# Fitting a nanobody to a charged, partly oily site on a DUF2299 protein

The target, a DUF2299 domain-containing protein from the TACK group, posed a problem of mixed chemistry. Its site spanned helices, strands and loops, with hydrophobic side chains lying among lysines, arginine and glutamates. A binder had to cover the oily parts without burying a charge that lacked a partner.

Target sequence: MNASRMRDNVERWLIHEGLKFEDIKNPENTFQILVKHAGPAGVPVEIFEPKAQQGVLVIGSKVNMKNNQIARYLGFSEDEKAKFEKKVADYCYTIQAINKNTTEDGKRKIGVYVVLDKEGNINQQELFDAMDRVSEMHEKTARFLMKTF

Starting nanobody: DVQLVESGGGLVQAGGSLRLSCAASGFTFRNYIMYWGRQAPGKGREWVSGIDGGDGVTAYASSVKGRFTISRDNAKNTLYLQMNNLKPEDTALYYCVKERSLSDSWFSDDDDLNYWGQGTQVTVSS

In silico complex, binder last:
Amino acid sequence: MNASRMRDNVERWLIHEGLKFEDIKNPENTFQILVKHAGPAGVPVEIFEPKAQQGVLVIGSKVNMKNNQIARYLGFSEDEKAKFEKKVADYCYTIQAINKNTTEDGKRKIGVYVVLDKEGNINQQELFDAMDRVSEMHEKTARFLMKTF
Amino acid sequence: DVQLVESGGGLVQAGGSLRLSCAASGFTFRNYIMYWGRQAPGKGREWVSGIDGGDGVTAYASSVKGRFTISRDNAKNTLYLQMNNLKPEDTALYYCVKERSLSDSWFSDDDDLNYWGQGTQVTVSS
Repeated sequence: MNASRMRDNVERWLIHEGLKFEDIKNPENTFQILVKHAGPAGVPVEIFEPKAQQGVLVIGSKVNMKNNQIARYLGFSEDEKAKFEKKVADYCYTIQAINKNTTEDGKRKIGVYVVLDKEGNINQQELFDAMDRVSEMHEKTARFLMKTF
Repeated sequence: DVQLVESGGGLVQAGGSLRLSCAASGFTFRNYIMYWGRQAPGKGREWVSGIDGGDGVTAYASSVKGRFTISRDNAKNTLYLQMNNLKPEDTALYYCVKERSLSDSWFSDDDDLNYWGQGTQVTVSS
């Protein structure tokens, strides 16, 4: 069994649920899929299988900081930035999200993730439960950022 | 290797203008927050202005707001600082600063340090 089978299963399940998605090229992953509008709030959810961990499916969402939040962050001292990043990491821990912050298209983003580690035996229910969790984590994190700024 | 090379400094009379440039190499420029900092004689380093890589959101220290404009050209890997209405208190060594990386790799840690250029001198006479 290979990564092509996992990707094909994810595609079929997304189509079955009527969700639109696109493939994202990333050489570190066997595949990466973006669902632009997942859940009631229509948040972006990414789904990928790392090449280094085949059979593991990572589901996550990148939370955009608003422009006024970015402007305030830019003026933080190094100590303030470190405290902010710790606050974010600690918050993500309390909501049981894996936190990985990234830059995409020149924009800093706060990533929240869950991992499904069943060595390729992931089913449709598990995927959509994870996507629902990620959608909730996205909204909780966005609300946390509003309170923090 | 990361390199930040500042230029455009010089001597200028109060009320004058200068445009600083910072040529960047050794990293994917558009993915990084960039800053200008400065250090006046006998004083500590001061943050002057910052700009993100994406939509070009900017921020300024209150002492320069309205007089200085930060910008970037991601196609040329170049950061700029337009300085207008210069005052003697703007006299300083001006540094281009690359903020430490946030990795876009699932397996990589984010532990880079900020990188500072060597600076370009701005001297404003009264």

Every structure and change in binding described here came from a prediction model, and none was measured in the lab. Numbering runs sequentially along each chain, with no antibody scheme. Mutations always refer to the nanobody, and each trial was compared with the working design, the best one up to that point.

## Trial 1

N31G, R100K, L102A and F107L were applied to the starting nanobody. N31 had grazed target T103 and G106, and R100 had formed a salt bridge with target E85. L102 had rested on target N101, T102 and R108, and F107 on target P50, A52 and Q53.

The predicted effect was strongly negative, and the complex could not be placed reliably. Shrinking both CDR3 hydrophobes may have removed too much packing.

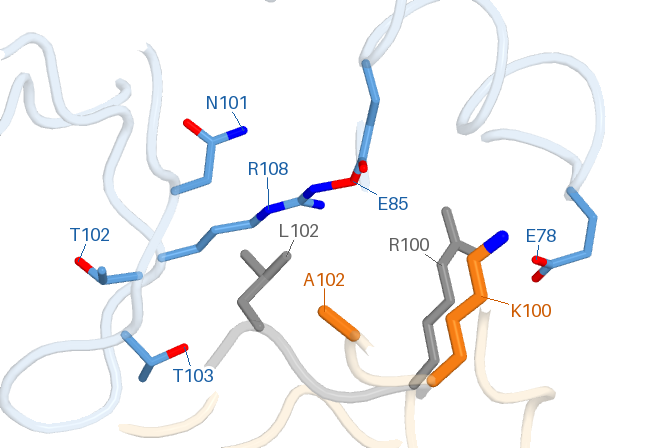
L102A and R100K, laid onto the earlier design's pose near target E85, T102 and R108, with old side chains gray, new ones orange and target residues blue. The close-ups each come from a single predicted structure, whose polar contacts are dashed; the discussion ignores those that don't recur across predictions.

## Trial 2

This trial combined I33V, D52Q, E99G and W106F. I33 had lain against target Y73 and L74, and D52 had touched target I70 and paired with K107. E99 had bonded to target Y73, K81 and R108, while W106 had covered target F48, V58, K100 and Y113.

The set had a large negative predicted effect and gave no trustworthy pose. Removing acids that faced basic target residues was one plausible cause.

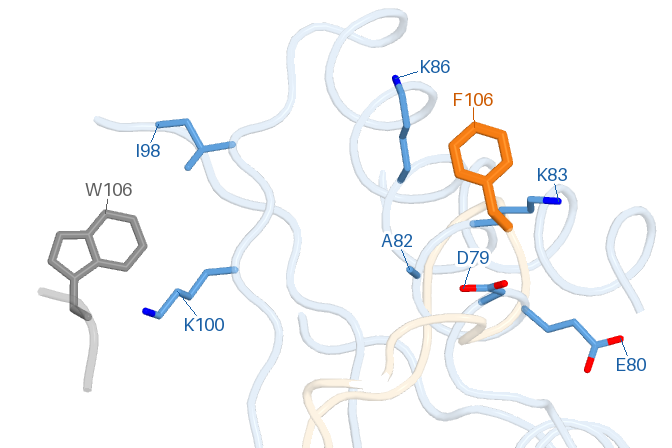
W106F, laid onto the earlier design's pose, with target K83, K86, I98 and K100.

## Trial 3

I33H changed the contact with target Y73 and L74. G53S altered a glycine hydrogen-bonded, backbone to backbone, to target G106, and T58V a residue that skimmed target A71 and L74.

The prediction was sharply negative, leaving the binding geometry uncertain. Polar histidine may have suited the oily helix poorly, or serine may have crowded the close backbone pairing.

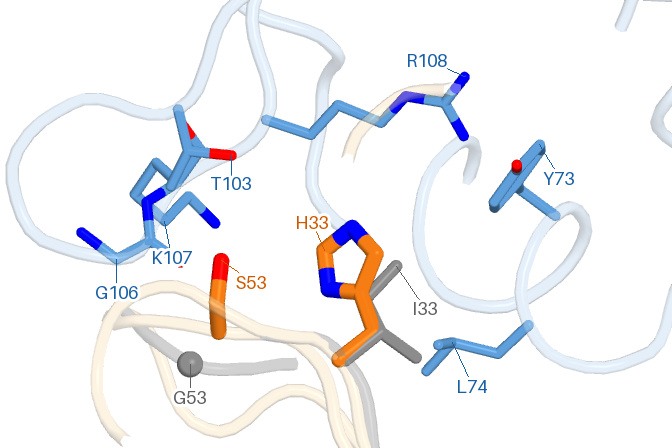
I33H and G53S, laid onto the earlier design's pose, beside target Y73, L74 and G106.

## Trial 4

Next came Y35L, G56Y and D104N. Y35 had leaned on target L74 and hydrogen-bonded to K81. G56 had made no lasting contact, and D104 had brushed target T102 and T103.

The predicted effect was positive, and this variant became the working design. L35 only grazed target L74, N104 grazed target T102, and Y56 had no stable partner. Elsewhere, A59 gained packing with target A71 and E99 with target K81, while W106 lost its packing with target K100. The smaller residue at 35 may have let its neighbours settle closer, but no mutation could be credited alone.

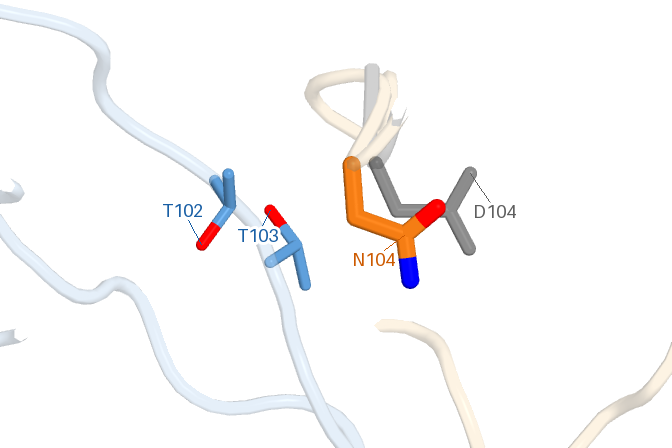
D104N beside target T102 and T103.

## Trial 5

D55G, L102D, W106F and F107L were tested together. D55 had paired with target K107. L102 had packed against target N101, T102 and R108 and hydrogen-bonded to T103. W106 had covered target F48, V58 and Y113, and F107 target P50, A52 and Q53.

The predicted effect was heavily negative. G55 lost contact, although D52 paired with target K107 while leaving I70. D102 kept only a salt bridge with target R108. L107 retained its predecessor's partners, and F106 also reached target I98, K100 and V115. A new ion pair apparently could not make up for the lost packing and hydrogen bonds at 102, though the other mutations may have contributed.

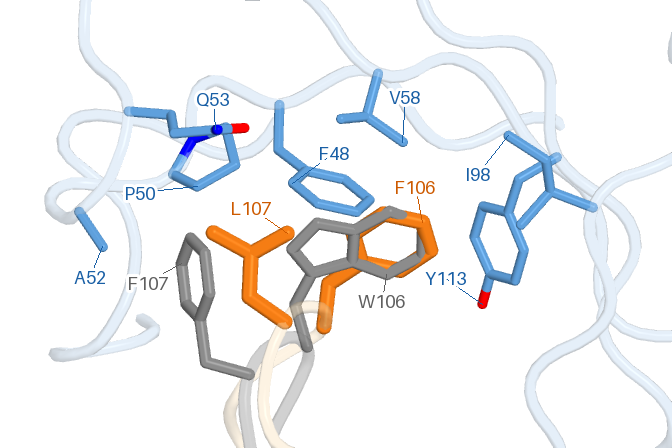
W106F and F107L among target F48, P50, A52, Q53, V58 and Y113.

## Trial 6

I33R replaced the residue on target Y73 and L74, and R100Y an arginine that paired with target E85 but sat near R108. S105G changed a serine hydrogen-bonded to target E28 and K100.

Here the predicted effect was very negative, with no dependable pose. Arginine at 33 would have put a charge against the oily helix, and glycine may have loosened CDR3.

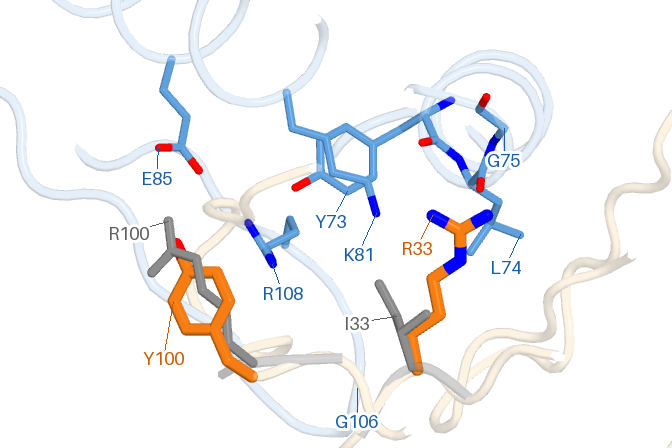
R100Y and I33R, laid onto the earlier design's pose, near target Y73, L74, E85 and R108.

## Trial 7

R100K, L102N, W106F and D109L all fell in CDR3. R100 had paired with target E85, L102 had lain along target N101 to T103 and R108, and W106 had covered the target's F48 patch. D109 had just reached target K100.

A large negative effect was predicted, and the placement was unreliable. Asparagine may have been too polar to reproduce leucine's packing, but its role was not isolated.

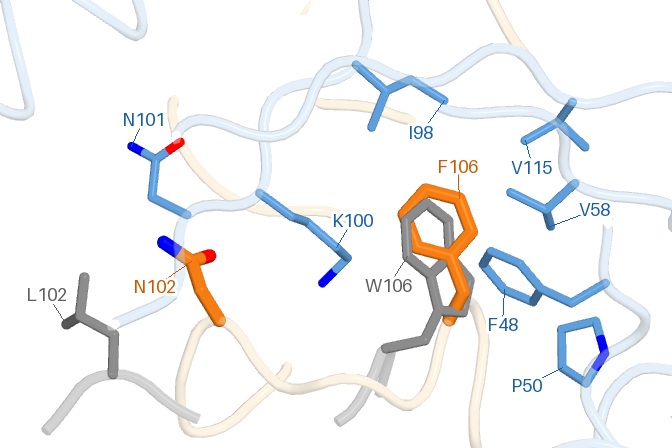
W106F and L102N with target F48, V58, K100 and N101.

## Trial 8

I51F and V57I enlarged CDR2 residues, of which I51 had skimmed target L74 and V57 had nestled against target N67, I70 and A71. R100E reversed the charge facing target E85, and L102K changed the leucine on target R108.

The predicted effect was strongly negative. No pose was convincing, but the earlier geometry suggested repulsion between E100 and target E85, and between K102 and target R108.

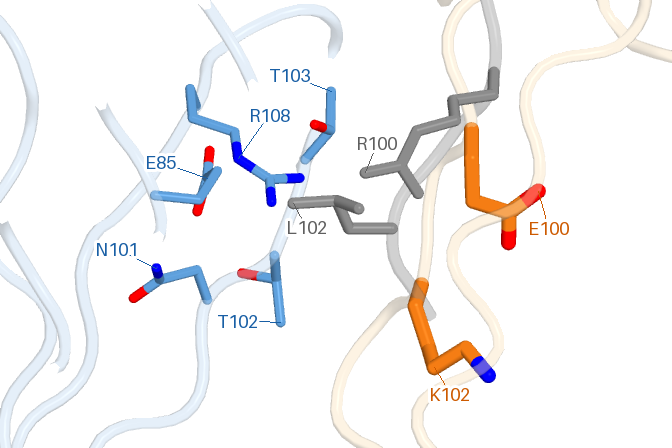
L102K and R100E near target E85, T102 and R108.

## Trial 9

This variant carried G50D, V57Y and L102R. G50 had lightly touched target L74, V57 had fitted against target N67, I70 and A71, and L102 had rested on target N101, T102 and R108.

The prediction turned steeply negative, and the arrangement was unresolved. An acid beside a leucine, a bulky ring against the helix and an arginine facing another arginine were all possible liabilities.

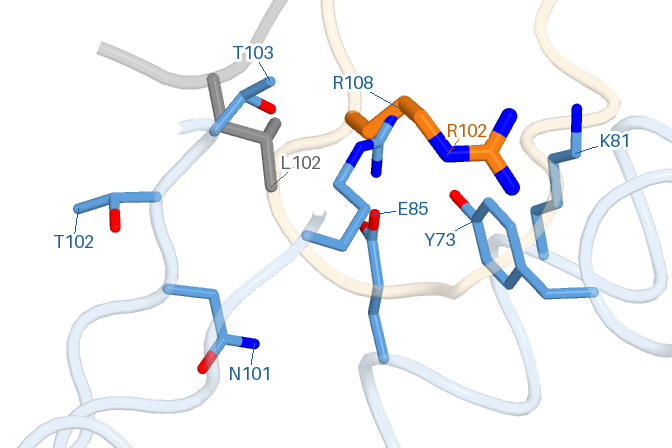
L102R, laid onto the earlier design's pose, near target N101, T102 and R108.

## Trial 10

E99F, F107Y and S108Y each introduced an aromatic side chain. E99 had linked target Y73, K81 and R108, F107 had covered target P50, A52 and Q53, and S108 had made a backbone hydrogen bond with target K100.

Their joint predicted effect was large and negative, with no credible pose. Phenylalanine could not supply E99's salt bridges or hydrogen bond, which offered the simplest explanation.

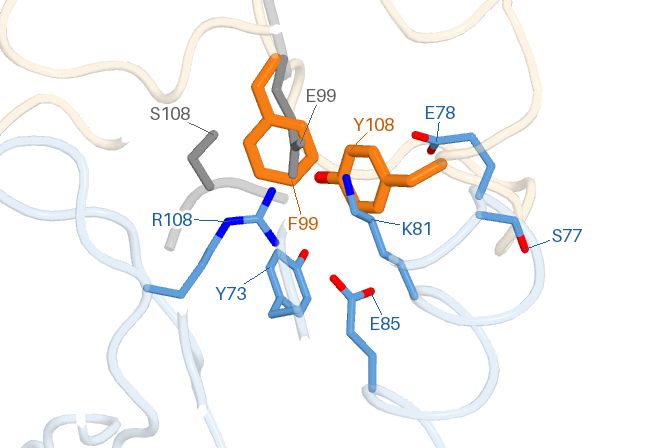
E99F and S108Y, laid onto the earlier design's pose, with target Y73, K81 and R108.

## Trial 11

G50E changed the glycine next to target L74, S108T the serine bonded to target K100, and N114L an asparagine hydrogen-bonded to target E78.

The predicted effect was very negative, and the pose was doubtful. As in trial 9, an acid may have fitted badly at 50, while L114 had no polar side chain to offer target E78.

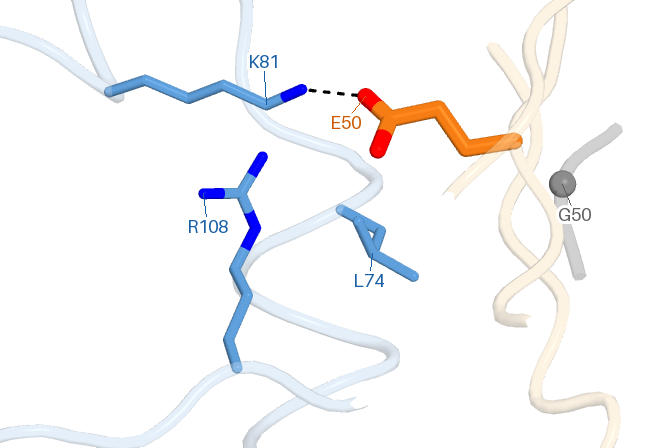
G50E near target L74, K81 and R108.

## Trial 12

Y32S, R100K, S101D and D109S were made together. Y32, S101 and D109 had only brushed target G106, T103 and K100, respectively. R100 had paired with target E85 while lying close to the like charge of target R108.

A positive effect was predicted, and all these mutations passed into the working design. The nanobody's K100 made a backbone hydrogen bond with target R108, without the salt bridge to E85. D101 packed on target T103, S109 still grazed target K100, and S32 had no regular partner. Relief of charge crowding near target R108 may have helped. R100K had also appeared in trials 1 and 7, so those losses probably owed more to the accompanying mutations.

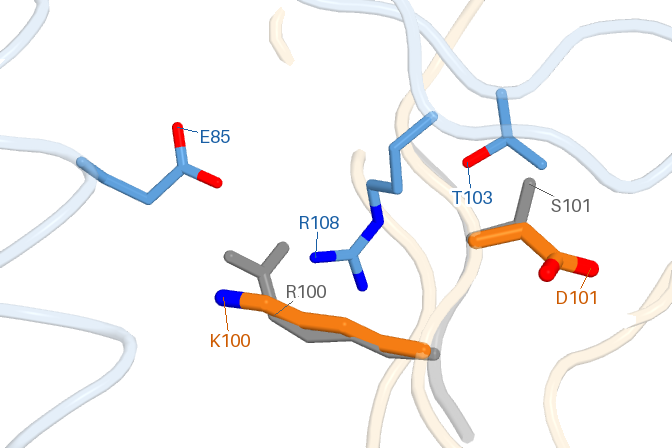
R100K and S101D with target E85, T103 and R108.

## Trial 13

L35V, G53V, K100R and W106F came next. L35 had skimmed target L74 and K81, and G53 had paired with the backbone of target G106. The nanobody's K100 had bonded to target R108, and W106 had covered target F48, V58 and Y113.

The predicted effect was sharply negative, without a reliable complex. Branched valine may have disturbed the CDR2 turn, as serine may have done in trial 3.

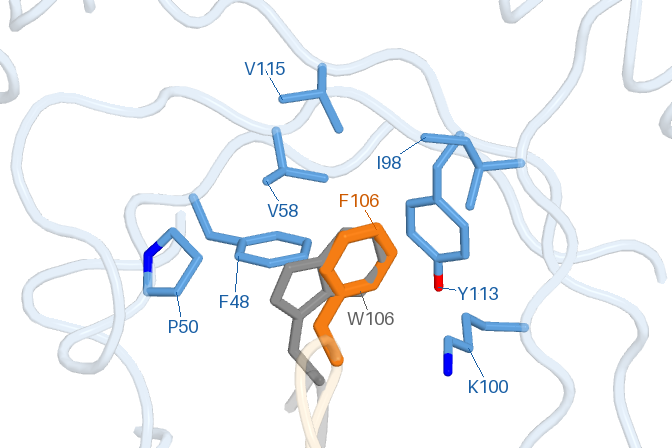
W106F among target F48, V58, I98 and Y113.

## Trial 14

G50S and D55I changed the residues touching target L74 and K107, respectively. L102V shortened the leucine along target N101 to T103 and R108, and S108T branched the serine bonded to target K100.

Together they had a large negative predicted effect, and no firm pose emerged. Isoleucine could not form the salt bridge, and valine may have lacked leucine's reach.

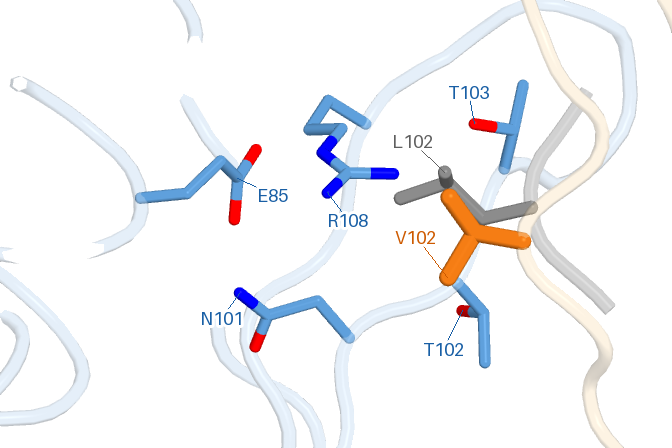
L102V beside target N101, T102, T103 and R108.

## Trial 15

The mutations were I33T, E99V, D101S and W106F. I33 had packed on target L74, E99 had engaged target Y73, K81 and R108, D101 had rested on target T103, and W106 had covered the target's F48 patch.

The prediction was heavily negative and the placement uncertain. As in trials 2 and 10, losing the acid at 99 probably left the target's basic residues short of a partner.

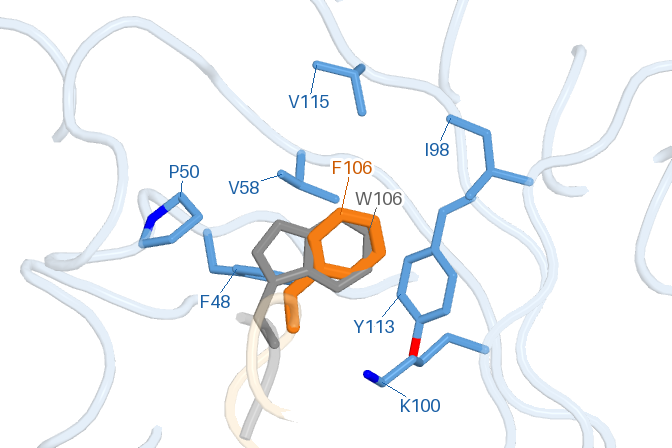
W106F with target F48, V58, Y113 and V115.

## Trial 16

L35V shortened the residue grazing target L74 and K81. L102Y replaced the leucine along target N101 to T103 and R108, and W106Y the tryptophan on target F48, V58 and Y113.

The predicted effect was negative. V35 and Y106 had no persistent contacts, and Y102 lay against target E85 instead. N31 gained a hydrogen bond to target G106 and I33 packing with target Y73, but G53, A59 and E99 lost their links to target G106, A71 and Y73, respectively. CDR3 seemed to have left its seat on the strands.

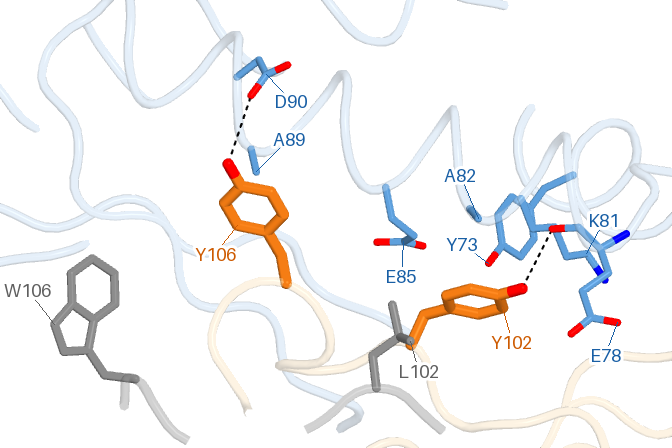
L102Y and W106Y, with the old binder laid onto the new pose, near target K81, A82, E85 and A89.

## Trial 17

G54A changed a glycine paired with the backbone of target G106. N104D altered a residue brushing target T102 and E104, and W106F the ring on target F48, V58 and Y113.

The set had a negative predicted effect. A54 kept its hydrogen bond and packed on target G106 and K107, while D104 grazed target T102 and T103. F106 kept its partners and added target K100, which also paired with D110. N31 and I33 gained the same contacts as in trial 16. However, G53 lost its backbone pairing with target G106, L102 lost its pairing with target T103, and D101 left that threonine. Small shifts in both loops may have cost more than the new contacts returned.

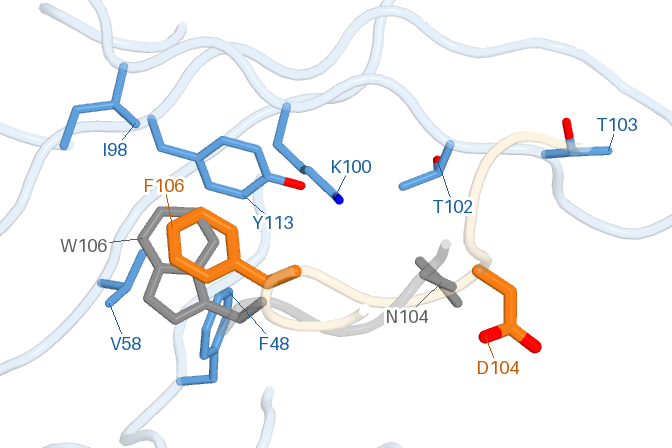
W106F and N104D with target F48, V58, T102, T103 and Y113.

## What the predictions favored

The best design came from trial 12 and carried Y32S, Y35L, G56Y, R100K, S101D, D104N and D109S. Its predicted effect relative to the start was strongly positive, and its modelled interface was confident.

Final nanobody: DVQLVESGGGLVQAGGSLRLSCAASGFTFRNSIMLWGRQAPGKGREWVSGIDGGDYVTAYASSVKGRFTISRDNAKNTLYLQMNNLKPEDTALYYCVKEKDLSNSWFSSDDDLNYWGQGTQVTVSS

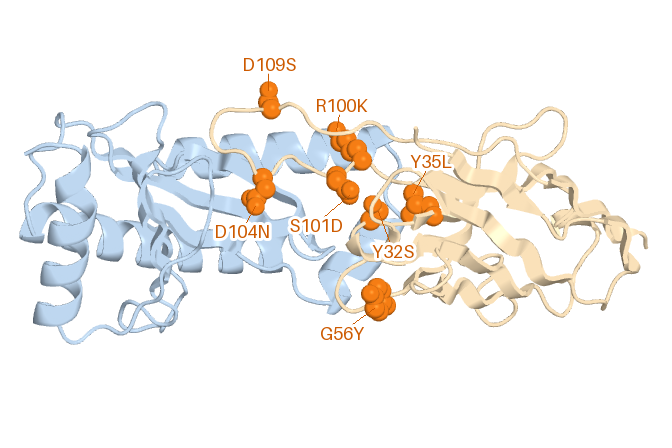
The whole final complex, with the target pale blue, the nanobody pale orange and side chains that differ from the start as orange spheres.

Because mutations always came in groups, each preference is an inference. On the target's helix around I70 to G75, the predictions favored nonpolar packing from I33, W47, V57 and A59, with a bare glycine at 50. At the target's G106 loop, they favored G53 and G54 for backbone pairing and D55 for target K107.

In CDR3, they favored an acid at 99 for target Y73, K81 and R108, and leucine at 102 along the target's N101 to T103 strand. W106 covered target F48, V58 and Y113, and F107 covered P50, A52 and Q53, although phenylalanine at 106 and leucine at 107 could reach the same patches. Small polar residues completed the rim, with S103, S105 and S108 bonding to target K100 and N114 to target E78.

The predictions argued against charges on the oily helix, bulk in the CDR2 turn, removing the acid at 99 and trading away L102. They favored keeping that core and its backbone hydrogen bonds intact while varying the residues around it.